The target is a DUF3077 domain-containing protein from Parashewanella.

Target sequence: MPSYAFDLSKNQHVAVRRLMAEVYTKFTLAIRQQHFTCAHKYSGMASALVRVCLVVLNDYELYLMCELLADVLQAQMEYHQYLKAA

Starting nanobody sequence: QVQLQESGGGLVQAGGSLRLSCAASERLSSISLSGWYRQAPGKEREFVATILSRGGTNYADSVKGRFTISRDNAKNTVYLQMNSLKPEDTAVYYCAAAVLIGGTFYSYWGQGTQVTVSS

Here is the predicted structure of the unmutated complex.
Amino acid sequence: MPSYAFDLSKNQHVAVRRLMAEVYTKFTLAIRQQHFTCAHKYSGMASALVRVCLVVLNDYELYLMCELLADVLQAQMEYHQYLKAA
Amino acid sequence: QVQLQESGGGLVQAGGSLRLSCAASERLSSISLSGWYRQAPGKEREFVATILSRGGTNYADSVKGRFTISRDNAKNTVYLQMNSLKPEDTAVYYCAAAVLIGGTFYSYWGQGTQVTVSS
Repeated sequence: MPSYAFDLSKNQHVAVRRLMAEVYTKFTLAIRQQHFTCAHKYSGMASALVRVCLVVLNDYELYLMCELLADVLQAQMEYHQYLKAA
Repeated sequence: QVQLQESGGGLVQAGGSLRLSCAASERLSSISLSGWYRQAPGKEREFVATILSRGGTNYADSVKGRFTISRDNAKNTVYLQMNSLKPEDTAVYYCAAAVLIGGTFYSYWGQGTQVTVSS
């Protein structure tokens, strides 16, 4: 059975994909500019998307993908917090 | 193309234990998440547990303290240790994974393994 990153025939998948791309892009820019308060905000938005996908949309494929995004952003926040404390 | 295969399901009495395994046909991306979902007859599929490639775990409230998800990277296998089983845990359990490759998210699902908990 083929796996799909997103089902682009579903409006919810198109919308969530767009939000994930926006969050990822803005987080990455904020990190590079050392705007860590902004980066923390975008990491929080990824966590909120996880909750929306699971609780509101009840869509497990979107949940899995958003959970992975949230983990990637959280790991980068922890790395930069570690370097800052050092 | 990654294929996931569940095993370890079966019939068990309430209070008993089972360990489910999910073997991946090839190594997943270093940026990945694996998990277990379940579906009881006539109900929608529900989240059970996830584990990130970096080790972080999440559990549904209904299974916290009873189920433990873990992985063995050398075997490309994820496990679900299910203790203190209850009849309401009866379901088909599905293994799933999500990976991030080149900025694109992919997902994979197994075919399911039956778990039946008798009173």

All structures and outcomes here were computed, and none was measured.

## Candidate 1: L100E

L100, in the binder's CDR3, only grazed target L68 and V72. With L100E, predicted binding was about the same, and the start remained the running best. In a shifted pose, the glutamate lay against target Y24 and hydrogen-bonded to it, while binder S107 bonded to the backbone of target M65. The cost of partly burying a charge may have offset these gains.

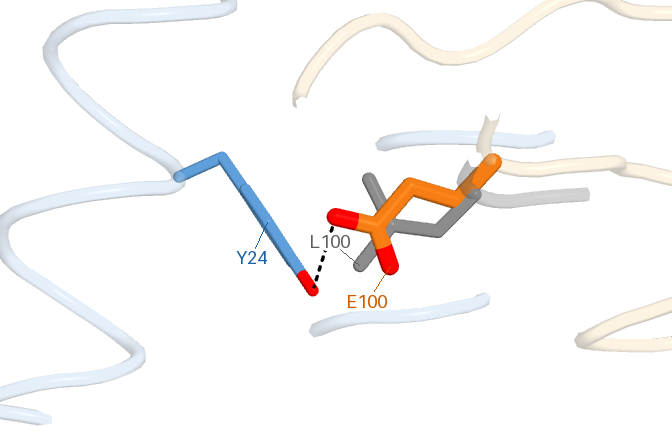
L100E beside target Y24, with the old binder laid onto the new pose (old side chain gray, new orange, target residues blue). Only one of the repeated predictions is pictured each time, with dashes for its possible hydrogen bonds; the text goes by what most predictions agree on, which may be fewer bonds.

## Candidate 2: Y106I

Y106I replaced a CDR3 tyrosine that had no consistent contact with the target. Predicted binding was weaker. The candidate could not be placed reliably, so contacts did not explain the loss.

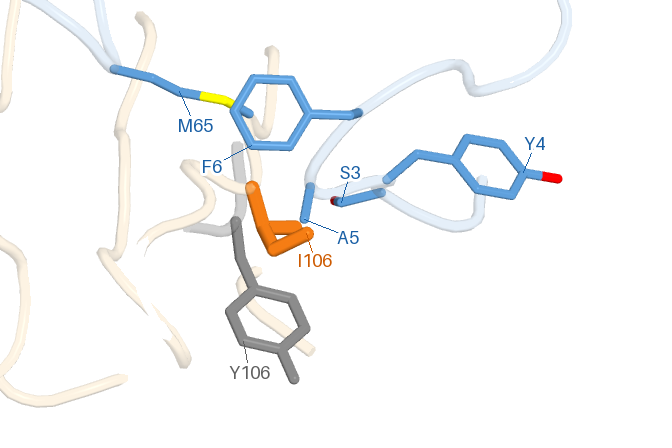
Y106I overlaid on the earlier pose, near target S3, Y4, A5 and F6.

## Candidate 3: S107V

S107 in CDR3 lightly touched target S3, Y4 and M65. S107V made the nanobody less likely to bind, by the model. No dependable pose emerged, but the site may favor serine's small size and hydrogen-bonding hydroxyl.

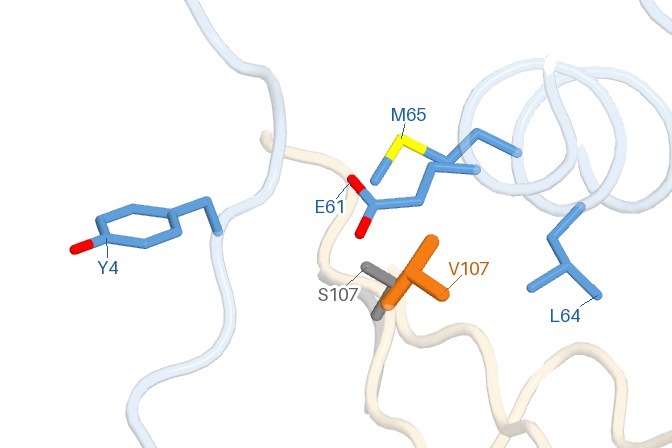
S107V on the earlier pose, with target Y4, E61, L64 and M65.

## Candidate 4: F105L/Y106R

F105L/Y106R changed two CDR3 neighbors: F105 rested on target M20, M65, L68 and L69, while Y106 had no steady partner. The pair weakened predicted binding and gave no trustworthy pose. Leucine might have covered that hydrophobic patch less fully, but its effect could not be separated from the arginine's.

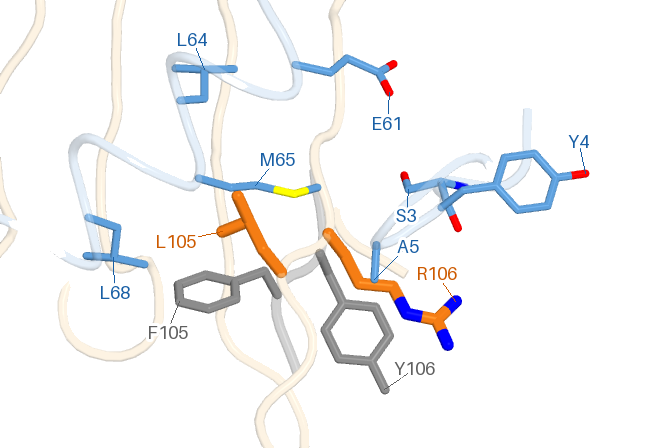
F105L/Y106R on the earlier pose, near target Y4, A5, M65 and L68.

## Candidate 5: R54F

In CDR2, R54 formed a salt bridge with target D71 and leaned on A75. R54F left predicted binding essentially unchanged and was not kept. The pose was uncertain, but since phenylalanine cannot form a salt bridge, that charge pair may have contributed little.

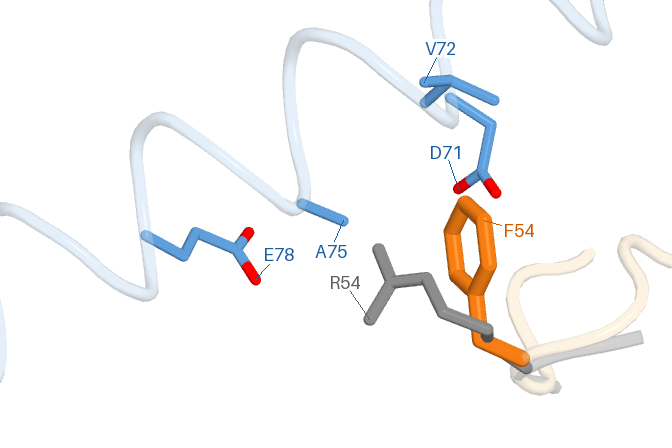
R54F on the earlier pose, beside target D71, V72, A75 and E78.

## Candidate 6: I31F/F105W

I31F/F105W enlarged both CDR1's I31, which brushed target L68 and V72, and CDR3's F105, which covered target M20, M65, L68 and L69. The model rated the candidate about as likely to bind as the start, which stayed the running best. Without a reliable pose, it was unclear whether the extra bulk found any new partners.

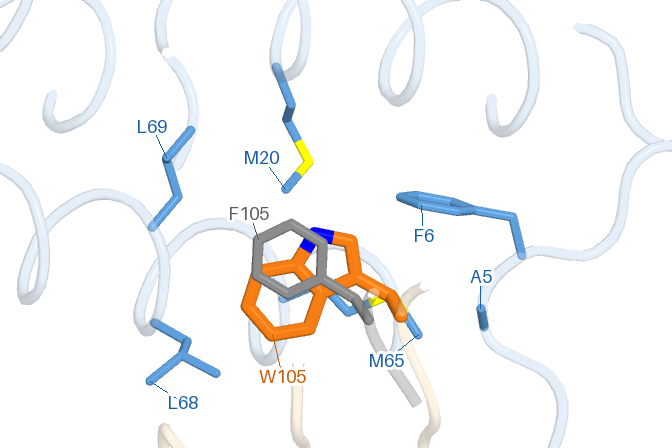
F105W on the earlier pose, among target M20, M65, L68 and L69.

## Candidate 7: R54D/S107V

R54D/S107V reversed the CDR2 charge that paired with target D71 and replaced the CDR3 serine near target S3, Y4 and M65. Predicted binding was weaker, and the pose was unresolved. Repulsion from target D71 was plausible, but S107V had already been unfavorable alone.

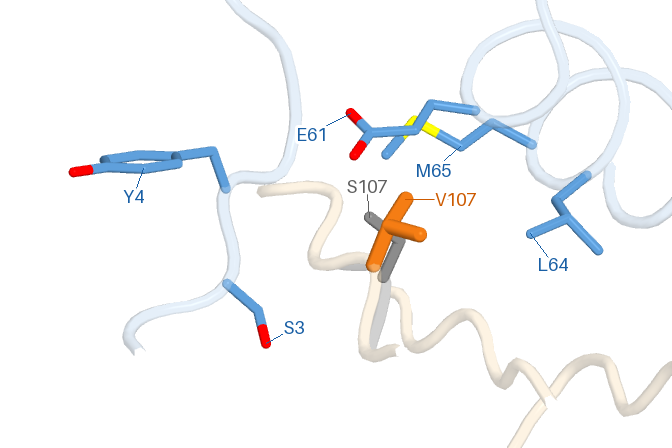
S107V on the earlier pose, near target S3, Y4 and M65.

## Candidate 8: T50W

T50 in CDR2 made glancing contact with target Y63 and E67. By the model, T50W was less likely to bind. Tryptophan may have been too large to fit against this helix, though there was no firm pose to confirm it.

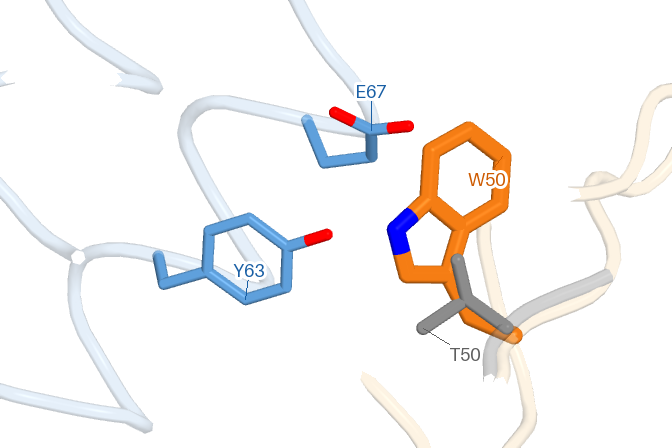
T50W on the earlier pose, beside target Y63 and E67.

## Candidate 9: T104F

T104F put an aromatic ring at a CDR3 position with no stable target contact. Predicted binding weakened. The model settled on no clear pose, leaving the cause unknown.

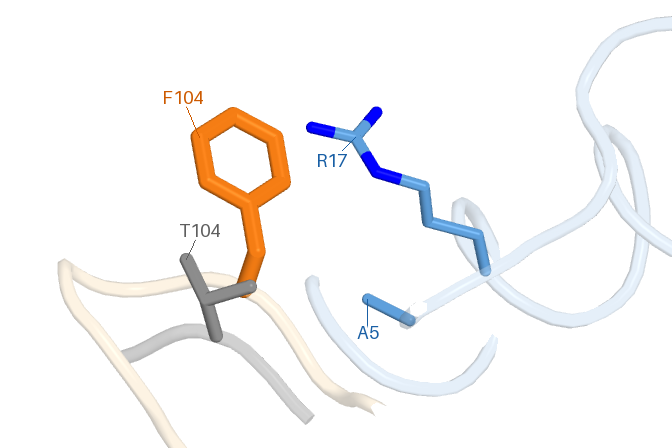
T104F on the earlier pose, with target A5 and R17.

## Candidate 10: A98I

A98, near the base of CDR3, sat against target L64. A98I gave stronger predicted binding and became the running best. The pose shifted, and the isoleucine reached target M65 and L68, while binder T50, L52 and R54 gained packing against target L64, L68 and D71, respectively. The longer side chain probably filled space that alanine left open and reseated the nanobody along the helix.

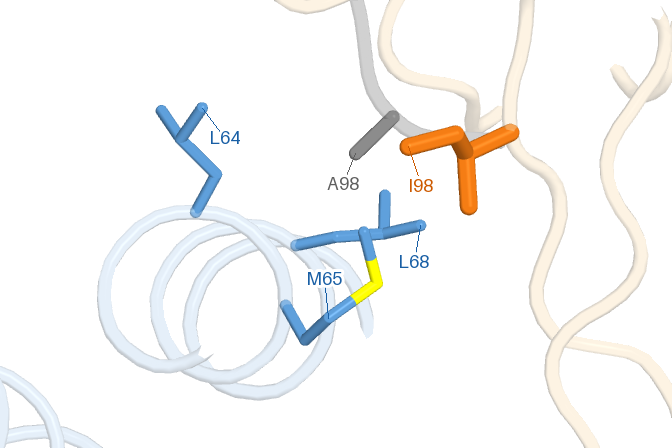
A98I with target L64, M65 and L68.

## Candidate 11: S107D

In the new running best, CDR3's S107 hydrogen-bonded to target S3. Predicted binding was far weaker with S107D, and no reliable pose was found. Both a hydrophobic and a charged replacement had now fared poorly, suggesting a preference for a small, neutral, polar residue.

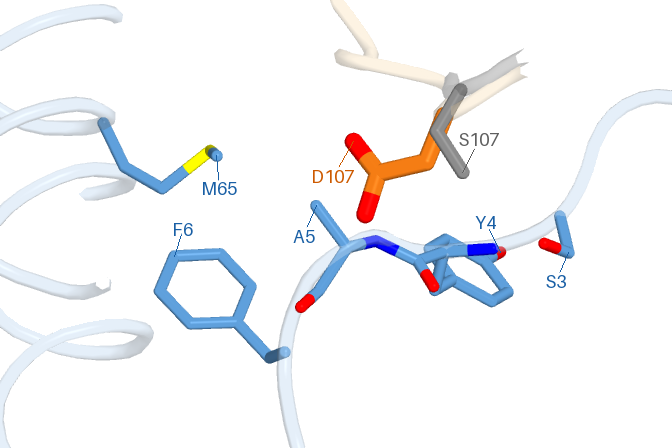
S107D on the earlier pose, near target S3, Y4, A5 and M65.

## Candidate 12: L52I

L52 in CDR2 lay against target L68 and D71. L52I made binding far less likely, by the model. The new contacts were uncertain, but the two residues match in size, so shape probably mattered: isoleucine branches closer to the backbone.

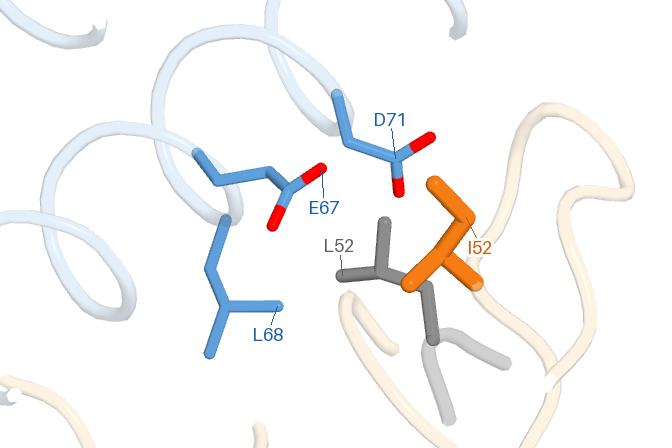
L52I beside target E67, L68 and D71.

## Candidate 13: Y106R

Y106R, this time alone, replaced the CDR3 tyrosine that still lacked a steady target partner. The result was weaker predicted binding, with no dependable pose. Contacts offered no explanation, though the losses with both isoleucine and arginine hinted that the ring supported the loop's shape.

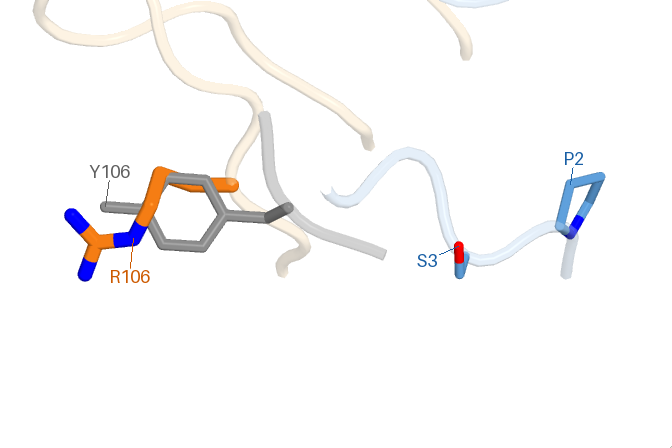
Y106R near target P2 and S3.

## Candidate 14: I31N

I31 in CDR1 now rested on target V72. With I31N, predicted binding was far stronger, and the replacement joined A98I in the running best. Asparagine kept the V72 contact, and binder F105 gained a backbone-to-backbone hydrogen bond with target A5. Binder R54 lost a salt bridge to target E78, and binder N58 lost a hydrogen bond to target E67. A polar residue here may have let the loops settle into the new backbone pairing, although any such effect was indirect.

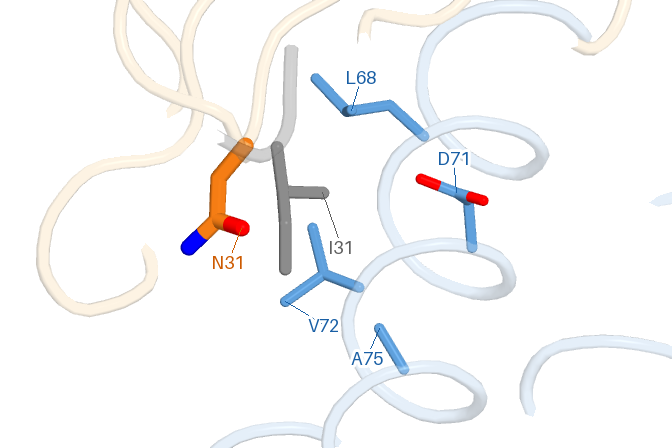
I31N with target L68, D71, V72 and A75.

## Candidate 15: I98N/F105I

I98N/F105I changed two CDR3 residues. I98 touched target L68, while F105 contacted target F6, M20, M65 and L68 and held the backbone bond to A5. Predicted binding was stronger, and both replacements entered the running best.

N98 lay against target M65. I105 kept the backbone bond and the contacts with target M20, M65 and L68, trading F6 for packing against A5. Binder N58 regained its hydrogen bond to target E67, while binder S107 lost one to target S3. The pair may have fitted CDR3 more snugly between the target's N-terminal loop and helices, but neither replacement could be credited alone.

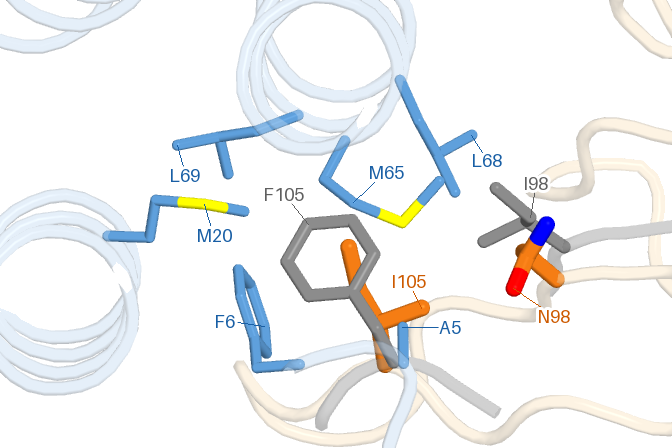
I98N/F105I among target A5, F6, M20, M65 and L68.

## Candidate 16: N98V

N98V replaced the CDR3 asparagine that contacted target M65. The model judged this candidate far less likely to bind. Valine touched target L68 instead, and binder framework residue R45 lost its salt bridge with target E61. Isoleucine and asparagine both extend further than alanine or valine, so reach may have mattered more here than hydrophobicity.

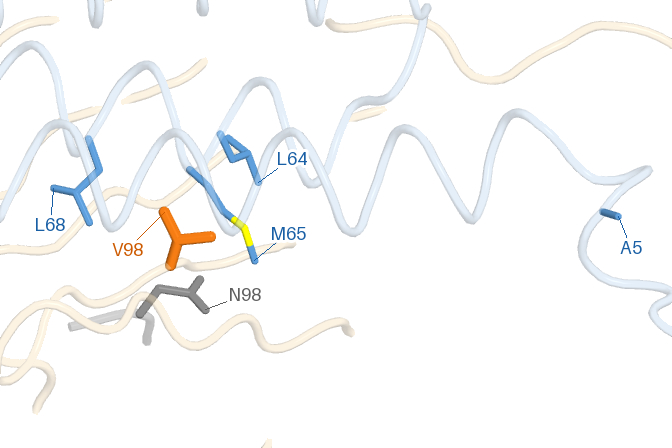
N98V near target L64, M65 and L68.

## Candidate 17: T50M/I105V

T50M/I105V lengthened a CDR2 residue resting on target L64 and shortened the CDR3 residue touching target A5, M20, M65 and L68. Predicted binding stayed about level, and the pair was not carried forward. M50 added contact with target E67, while V105 kept the backbone bond but lost target M20 and L68. Binder Y37 and S107 picked up target L64 and A5, respectively, and binder N58 lost target Y63, L64 and E67. Gains and losses may have cancelled.

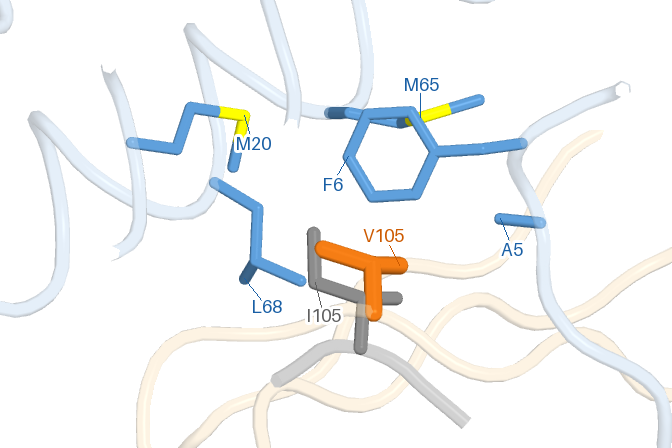
I105V with target A5, M20, M65 and L68.

## Candidate 18: L100V

By now, CDR3's L100 was nestled among target Y24, L68, L69 and V72. L100V weakened predicted binding. Valine retained only L68 and V72, probably because it was too short to span the hydrophobic patch.

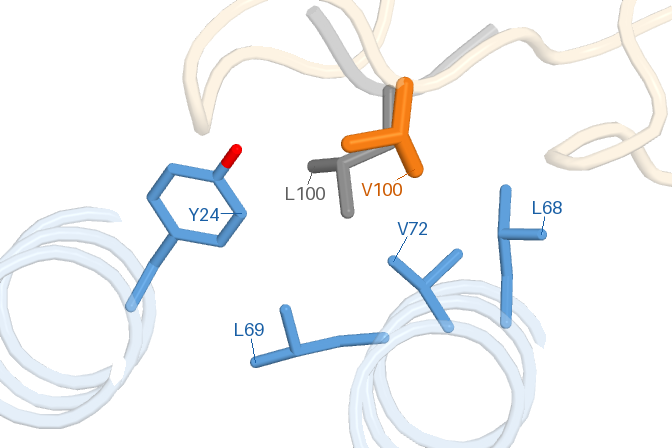
L100V among target Y24, L68, L69 and V72.

## Candidate 19: G103Y

G103 in CDR3 skimmed target A21 and Y24. G103Y made no appreciable difference to predicted binding, so the running best stood. The tyrosine packed against both residues, but binder L100 lost its contact with target Y24, suggesting that one contact had simply displaced another.

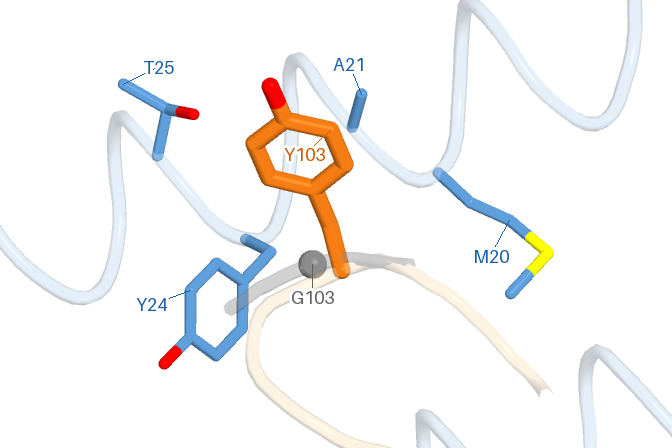
G103Y beside target A21 and Y24.

## What the predictions favor

The best design overall was candidate 15, carrying I31N/A98N/F105I relative to the start. Its predicted binding was far stronger than the start's, and its interface was modelled with confidence.

Final sequence: QVQLQESGGGLVQAGGSLRLSCAASERLSSNSLSGWYRQAPGKEREFVATILSRGGTNYADSVKGRFTISRDNAKNTVYLQMNSLKPEDTAVYYCAANVLIGGTIYSYWGQGTQVTVSS

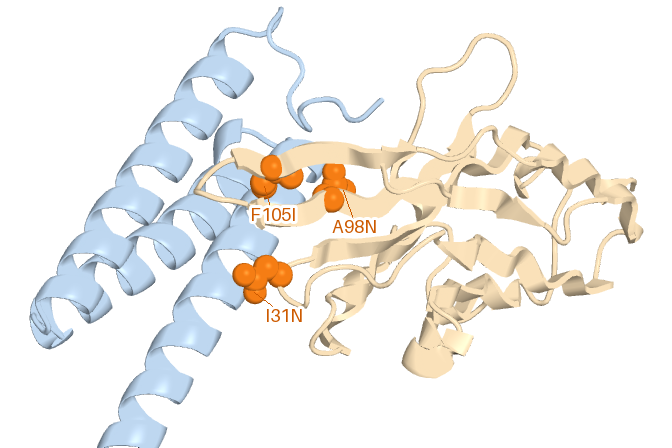
The final complex, with the target pale blue, the binder pale orange and side chains that differ from the start as orange spheres.

The predictions favored a binder that covered the target's hydrophobic helical face at L64, M65, L68, L69 and V72 while pairing with its N-terminal loop. Binder I105 did both, packing against target M20, M65 and L68 and bonding to the backbone of A5. Binder S107 added a backbone bond to target S3, with binder T104 and Y106 resting on target Y4. Along the helix, leucine suited binder positions 52 and 100, and the best design had asparagine at 31 and 98. Polar contacts linked binder R45, N58 and R54 to target E61, E67 and D71, respectively, although R54 tolerated phenylalanine in the starting design.

The predictions argued against valine at binder positions 98 and 100, isoleucine at 52, tryptophan at 50, phenylalanine at 104, and giving up Y106 or S107. Extra aromatic bulk brought no predicted gain, and the model appeared to favor side chains whose length and branching fitted the helix while leaving CDR3 free to pair with the target's backbone.